A binder at this site had to accommodate acidic side chains and histidines on helices, together with aromatic and aliphatic groups on neighbouring loops. The chemical problem was to cover nonpolar surface without stripping water from charges that then found no partner. The target was an IrrE N-terminal-like domain-containing protein from Cytophagales, possibly a single domain of it, and the binder was a nanobody. All structures and binding outcomes were computational predictions, not measurements.

Target sequence: MFSLFRSKSAAVDTALVDQLIAFVRGTGLEVREAPTPADTFLPGLLIEQGQLVVDRRRLRYPGDILHEAGHLAVVPAAERAGLGSNIAHYRTESEAQGDEIAAQLWSYAAILAIGLPATVVFHSEGYHGHSEWLTGSYASGVYPGLPLLVWMGLTTAESFPQMTRWLRA

Starting nanobody: EVQLVESGGGLVQTGDSLRLSCAASGSTSFLYAYAWFRQAPGKQRELVARVRRPGSIDYADFAKVRFTISRDTAKQTVYLQMSSLRPEDTAVYYCAVRLSLNKYWGQGTQVTVSS

Co-folded model of the target and the binder:
Amino acid sequence: MFSLFRSKSAAVDTALVDQLIAFVRGTGLEVREAPTPADTFLPGLLIEQGQLVVDRRRLRYPGDILHEAGHLAVVPAAERAGLGSNIAHYRTESEAQGDEIAAQLWSYAAILAIGLPATVVFHSEGYHGHSEWLTGSYASGVYPGLPLLVWMGLTTAESFPQMTRWLRA
Amino acid sequence: EVQLVESGGGLVQTGDSLRLSCAASGSTSFLYAYAWFRQAPGKQRELVARVRRPGSIDYADFAKVRFTISRDTAKQTVYLQMSSLRPEDTAVYYCAVRLSLNKYWGQGTQVTVSS
């Protein structure tokens, strides 16, 4: 009976987190499970030296694992290993805007490849917000950011949401 | 260029309330995590509150009851409503945001709570 293993903090689904971590490792990204500071921008998640650090005790939103993996995936490989907590501006602002929309679409392809509902990554939280617009677009076959993923060499317009590569070279 | 401007700090008395504002300008459409941090003299910077899209909110333990973070997406502004202020809340309060992996910090606004 797995209810004995749920922590009193946030009831994080261990099986879901295992699935997400396994997928990210399967792409070639490094994932470490280790304590994170209490003051990370996303609870229980940190990027260090191009690796994703996951702290299950602090993690509140398992789908953020895929979103952060997407950010690592869409950065050029030569720049990826240097990503971490002490660099305020690693990419130009224009590059970072493209990275954000590309990472969102990447995480959509990832959740479909895993075979889980898109709501794992794209919560509708009740603001008229960007997230609900994106999931509505994706569900109708409209993919903001697809030209970026194609330009990065990760997919084709014809094959998406099937990816040909998960990590930008 | 993303820029953050904090305002609303000042000198107040124990028990007072104060509302801090953080206005973001520049490429704000893809900002997805806003946070307030504070740094008292001689202490390390610490998280006060954060809001991520779409509406997830986390508070440090000291802030849970007395402080409220909120955002006005039309104005690209994040607020920190502070109530029942205490001398230990005296600090420089910083707004911070993320755009992809880039982190942007405001200049900070001083809050001083006198006994």
């Amino acid at each position: 009976m797995f209810s004995l293993f749920r922590s009193k903090s946030a009831a994080v689904d261990t099986a879901l987190v295992d699935q997400l971590i396994a997928f990210v490792r399967g792409t070639g990204l490094e994932v470490r499970e280790a304590p994170t500071p209490a003051d990370t921008f996303l609870p229980g998640l940190l990027i260090e030296q191009g690796q994703l650090v996951v702290d299950r005790r602090r993690l509140r939103y398992p789908g953020d694992i895929l979103h952060e993996a997407g950010h690592l995936a869409v950065v050029p490989a030569a720049e990826r290993a240097g990503l971490g907590s002490n660099i305020a501006h690693y990419r130009t602002e224009s590059e970072a805007q493209g990275d954000e929309i590309a990472a969102q679409l990447w995480s959509y392809a990832a959740i479909l490849a895993i075979g889980l509902p898109a709501t794992v990554v794209f919560h509708s939280e009740g603001y008229h917000g960007h997230s609900e617009w994106l999931t509505g677009s994706y569900a109708s076959g409209v993919y903001p950011g697809l030209p970026l993923l194609v330009w990065m060499g990760l997919t084709t317009a014809e094959s998406f949401p099937q990816m040909t590569r998960w990590l930008r070279a | 260029e993303v820029q953050l401007v904090e305002s609303g700090g000042g000198l107040v008395q124990t028990g007072d309330s104060l509302r801090l504002s953080c206005a973001a300008s520049g490429s704000t459409s893809f900002l997805y995590a806003y946070a307030w941090f504070r740094q008292a003299p001689g202490k390390q910077r610490e998280l006060v509150a954060r809001v991520r899209r779409p509406g997830s909110i986390d508070y440090a333990d000291f802030a849970k009851v007395r402080f409220t973070i909120s955002r006005d997406t039309a104005k690209q502004t994040v607020y920190l409503q502070m109530s029942s202020l205490r001398p230990e809340d005296t600090a420089v309060y910083y707004c911070a945001v993320r755009l992809s992996l880039n982190k942007y910090w405001g200049q900070g606004t001083q809050v001083t709570v006198s006994s």

Residues were numbered sequentially along each chain, not by an antibody scheme. In the starting model, the binder's CDR1 lay against target E93 to I101, CDR2 met target R60 to D64, and CDR3 reached target F41, E68, H71 and H89. Each mutant was made from and compared with the running best, initially this design.

## Mutant 1: Y104->F

Y104->F in CDR3 was predicted to be harmless, but offered no gain and was not kept. Tyrosine had rested against target H89, whereas phenylalanine only grazed it, and binder K103 lost its hydrogen bond to the target S85 backbone. The hydroxyl appeared dispensable.

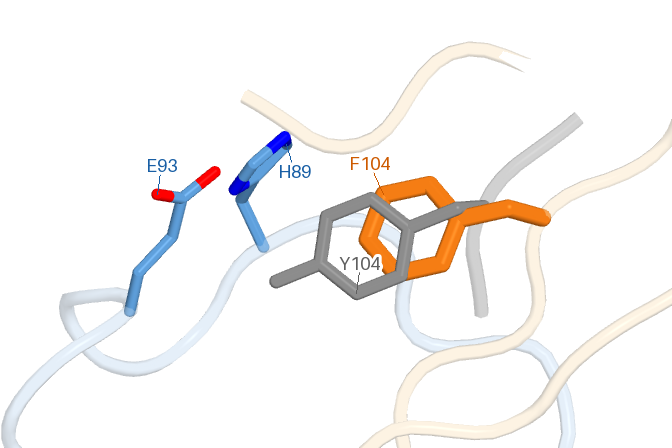
Y104->F beside target H89 and E93, with the old side chain gray, the new one orange and target residues blue. In every panel, a dashed line is a polar contact in that particular model; some don't hold up in repeat predictions, and the text doesn't count them.

## Mutant 2: R52->L + S100->Y + Y104->L

The calculation disfavored R52->L + S100->Y + Y104->L. Binder L52 lay against target F41 and L42 without arginine's salt bridge to D64. Binder Y100 exchanged serine's hydrogen bonds to target H71 and E100 for packing against H89 and R91, while binder L104 lost target H89. The whole nanobody shifted, and no single replacement could be blamed.

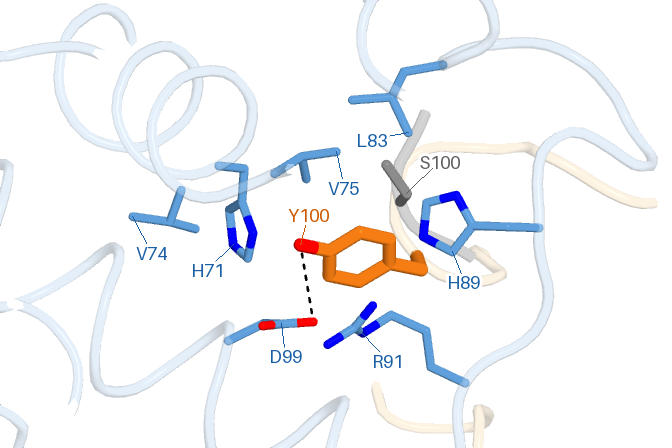
S100->Y near target H71, H89 and R91, with the old binder superimposed on the new pose.

## Mutant 3: Y32->S + R53->Y + N102->R

Y32->S + R53->Y + N102->R was neutral by the score and was set aside. Binder S32 lacked tyrosine's hydrogen bond to target E68, but binder Y53 formed new ones to target Q104 and H130. Binder R102 spread across target A88 and R91 to E93, while neighbouring binder K103 lost bonds to the target backbone. Gains and losses may have cancelled.

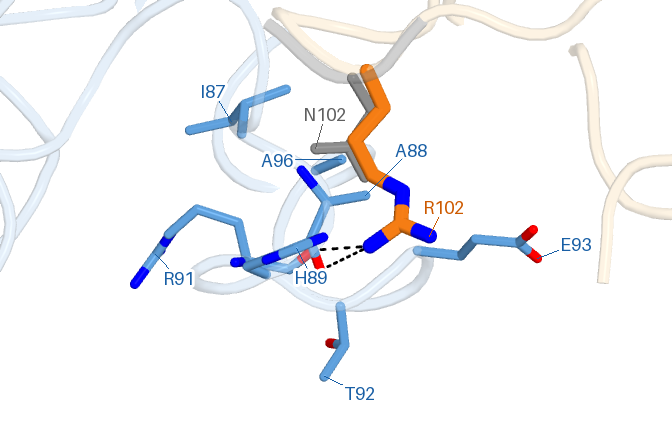
N102->R among target A88, R91, T92 and E93.

## Mutant 4: L101->P

L101->P in CDR3 was predicted to be harmful. Leucine had fitted against target I47, H71 and L83; proline lost H71, and the binder moved, giving up contacts with target E93 and Q97. Proline's shorter reach and constrained backbone probably suited this position poorly.

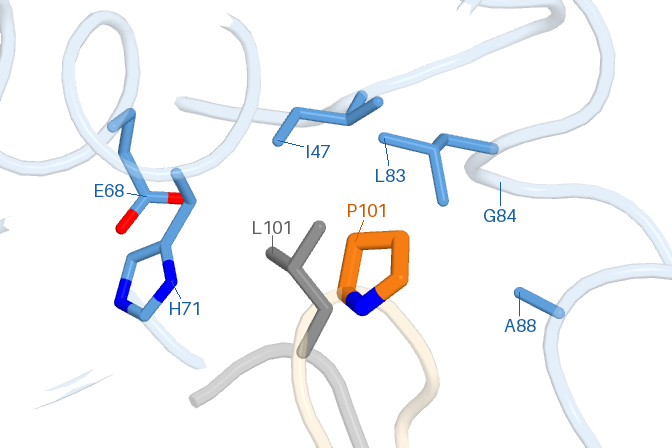
L101->P beside target I47, H71 and L83.

## Mutant 5: R52->M

R52->M in CDR2 was favored by the calculation and became the running best. Arginine had contacted target L42 and Y61 and formed a salt bridge with D64. Methionine kept L42 and reached target H67. A flexible, uncharged chain may have been cheaper to bury here, outweighing the lost ion pair.

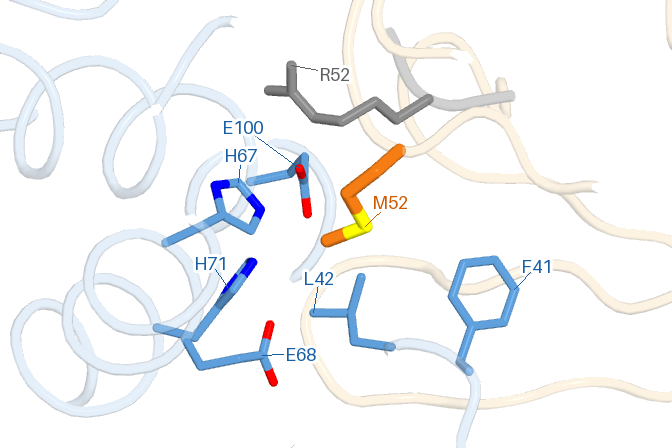
R52->M near target L42 and H67, with the old binder superimposed on the new pose.

## Mutant 6: Y59->I

By the score, Y59->I in CDR2 was inferior. The tyrosine's backbone had hydrogen-bonded to target R60, whereas isoleucine made no persistent contact. Since both have the same backbone groups, the effect may have been indirect, through local conformation.

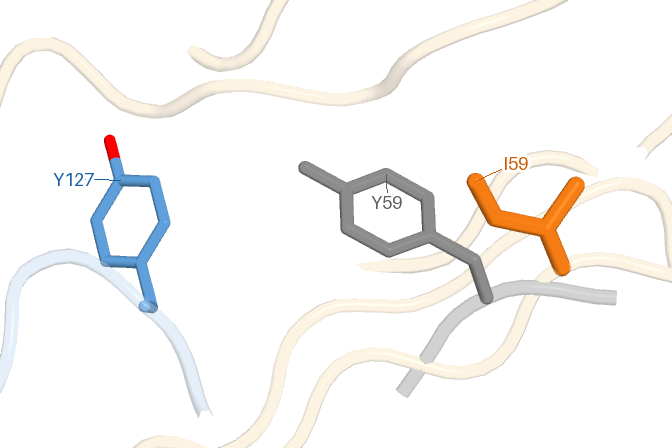
Y59->I shown with target Y127.

## Mutant 7: R98->G

The calculation strongly disfavored R98->G in CDR3. Arginine had lain against target F41 while pairing its charge with target E68. Glycine could do neither and may also have loosened the loop, although the mutant could not be placed reliably enough to tell.

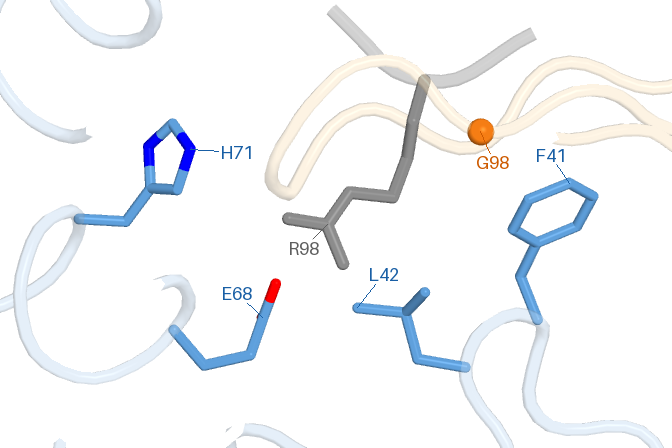
R98->G shown with target F41 and E68.

## Mutant 8: Y32->L + D58->Y

Y32->L + D58->Y was predicted to be helpful, and both replacements were carried forward. In CDR1, leucine gave up tyrosine's contact with target E100. In CDR2, aspartate had paired with target R60 and touched Y61; tyrosine lay against both and added target P43. Broader packing plausibly compensated for the salt bridge, but neither replacement was tested alone.

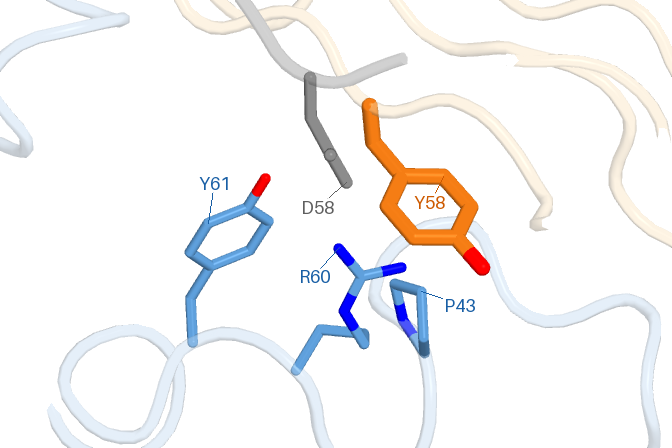
D58->Y beside target P43, R60 and Y61.

## Mutant 9: T28->I + M52->P + L101->P

T28->I + M52->P + L101->P was far inferior by the score, and no reliable complex emerged. Binder T28 had only brushed target Q97, but binder M52 had covered target L42 and H67, and binder L101 had nestled among target I47, H71, L83 and Y90. Prolines in both contacting loops were the likelier cause, consistent with mutant 4.

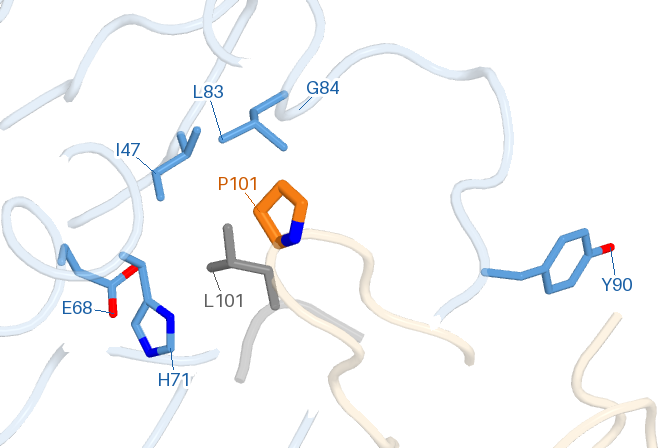
L101->P shown with target I47, H71, L83 and Y90.

## Mutant 10: A33->L

A33->L in CDR1 was superior by the score and joined the running best. Alanine had scarcely reached target F41, whereas leucine packed against it. The larger aliphatic group probably covered this aromatic residue better, even though binder R50 lost its own contacts there.

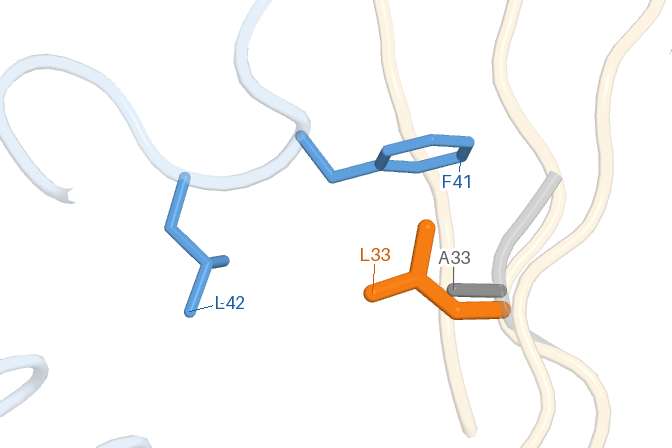
A33->L beside target F41 and L42.

## Mutant 11: R53->W

The calculation was indifferent to R53->W in CDR2, so the running best stood. Arginine had skirted target Q104, F122 and L134; tryptophan settled against Q104, W133 and L134. The contacts did not explain why closer packing brought no gain.

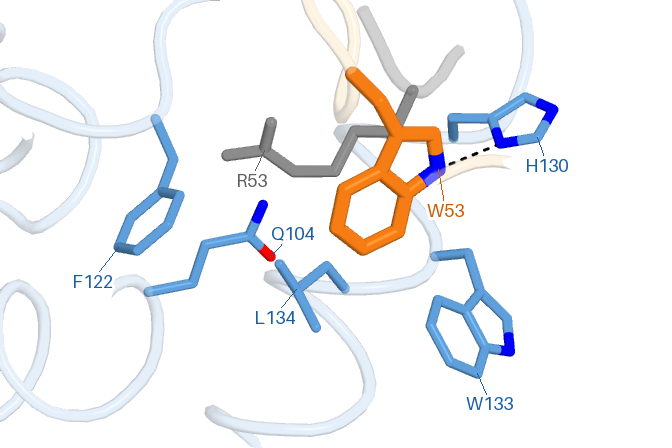
R53->W near target Q104, W133 and L134.

## Mutant 12: P54->F

P54->F, also in CDR2, was predicted to be harmless but no better, and was not adopted. Proline had touched target W133, while phenylalanine met target H67, F122, H130 and S131. CDR1 contacts rearranged as well, perhaps offsetting the added packing.

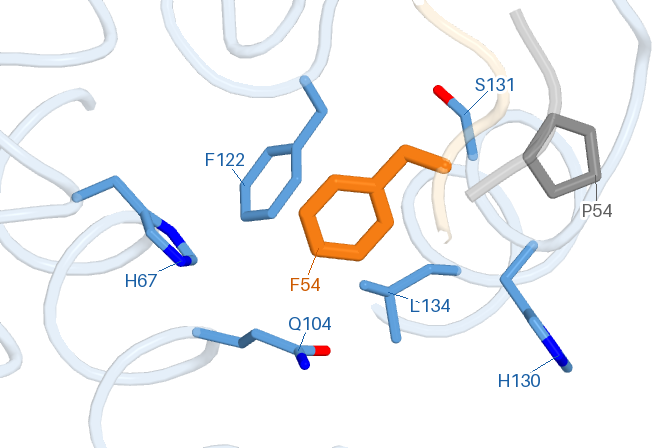
P54->F near target H67, F122, H130 and S131, with the old binder superimposed on the new pose.

## Mutant 13: G55->S + R98->T + K103->L

G55->S + R98->T + K103->L was predicted to be very harmful, leaving the binder's placement uncertain. Binder G55 had been peripheral, whereas binder R98 and K103 had both contacted target F41, with R98 also pairing with target E68. Losing arginine could have sufficed, as in mutant 7, but the other replacements may have contributed.

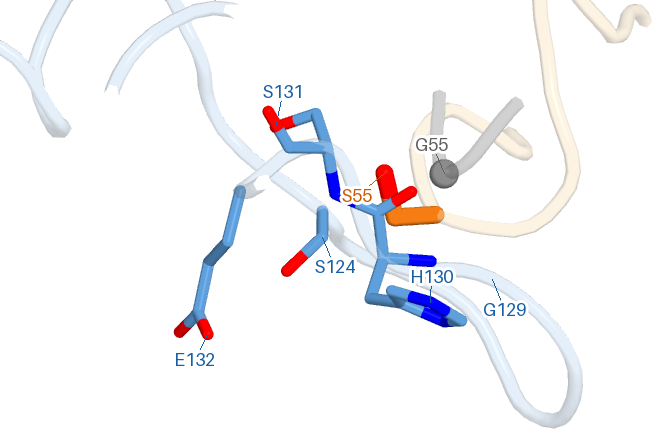
G55->S near target S124, G129 and H130, with the mutant superimposed on the earlier design's pose.

## Mutant 14: R53->W + P54->F + I57->T

The calculation favored R53->W + P54->F + I57->T, and all three CDR2 replacements were kept. Where arginine had made only glancing contact, binder W53 hydrogen-bonded to target E100 and lay against Q104, W133 and L134. Binder F54 left proline's partner, target W133, for F122, S131 and L134, with a backbone hydrogen bond to S131. Binder T57, unlike the loosely placed isoleucine, bonded to the target E125 backbone and packed against Y127.

Each aromatic replacement had been neutral alone. They may have cooperated, or threonine may have supplied the gain; no mutant separated these possibilities.

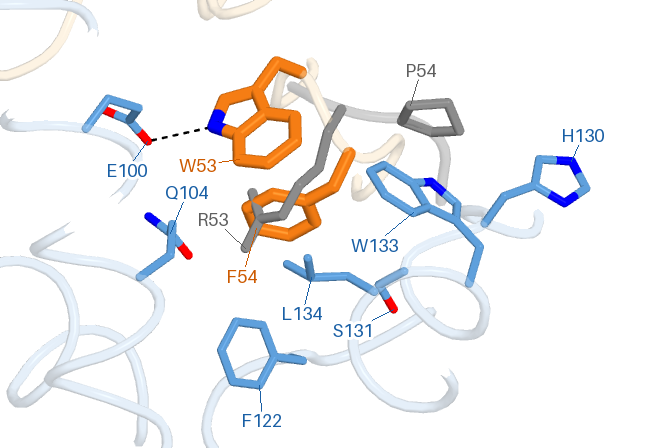
R53->W + P54->F among target E100, Q104, F122, S131, W133 and L134.

## Mutant 15: S27->K + S29->H + A96->L

S27->K + S29->H + A96->L was inferior by the score. In CDR1, lysine lost serine's hydrogen bond to target E93, despite its complementary charge, while histidine retained a bond to target Q97. Binder L96 in CDR3 touched target F41 as alanine had, but binder F37, K103 and W105 lost that contact as R50 and M52 gained it. Either crowding around F41 or the missing bond could have been responsible.

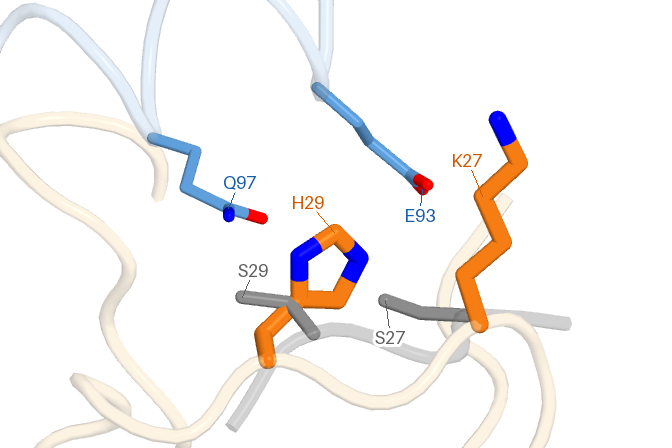
S27->K + S29->H beside target E93 and Q97.

## Mutant 16: S100->Y

S100->Y in CDR3 was neither favored nor disfavored, and serine was retained. Serine had hydrogen-bonded to target H71 and E100. Tyrosine bonded to the H71 backbone and reached target V74, Y90, R91 and D99, but binder W53 lost packing against target E100, as did binder L101 against target I47. The ring seemed to be accommodated at its neighbours' expense.

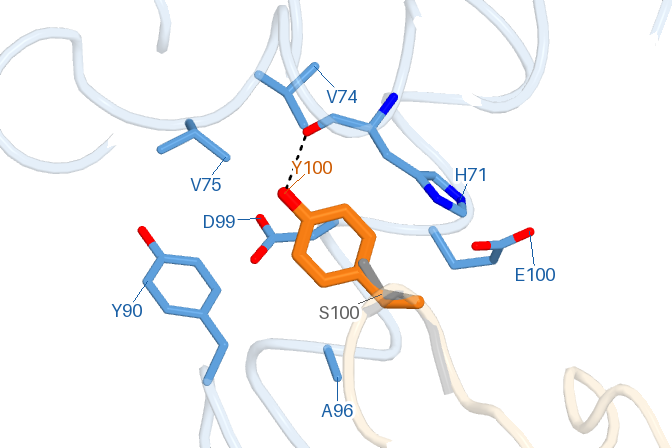
S100->Y among target H71, V74, Y90, D99 and E100.

## The resulting design

The best design overall was mutant 14, far superior to the start by the score and with a confidently modelled interface. It carried Y32->L + A33->L + R52->M + R53->W + P54->F + I57->T + D58->Y.

Final sequence: EVQLVESGGGLVQTGDSLRLSCAASGSTSFLLLYAWFRQAPGKQRELVARVMWFGSTYYADFAKVRFTISRDTAKQTVYLQMSSLRPEDTAVYYCAVRLSLNKYWGQGTQVTVSS

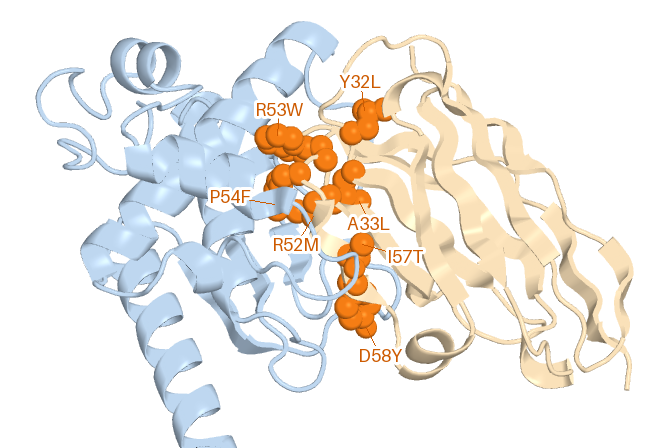
The final complex, with the target pale blue, the binder pale orange and side chains differing from the start as orange spheres.

The predictions favored preserving the binder's CDR3 core: arginine at 98, spanning target F41 and E68, and leucine at 101, against target I47, H71 and L83. Around it they favored nonpolar packing, with binder leucine 33 on target F41 and flexible methionine 52 between target L42 and H67. Binder tyrosine 58, against target P43, R60 and Y61, was supported only together with leucine 32. Likewise, aromatics at binder 53 and 54, facing target F122, W133 and L134, were favored only as a set with a small hydrogen-bonding threonine at 57.

The predictions argued against removing binder R98, placing proline at 101 or exchanging Y59 for isoleucine, and against enlarging positions 27, 29 and 96 together. Extra contact alone was often neutral, and salt bridges differed in value: those to target D64 and R60 could be traded for packing, whereas every mutant lacking the arginine paired with target E68 was strongly disfavored.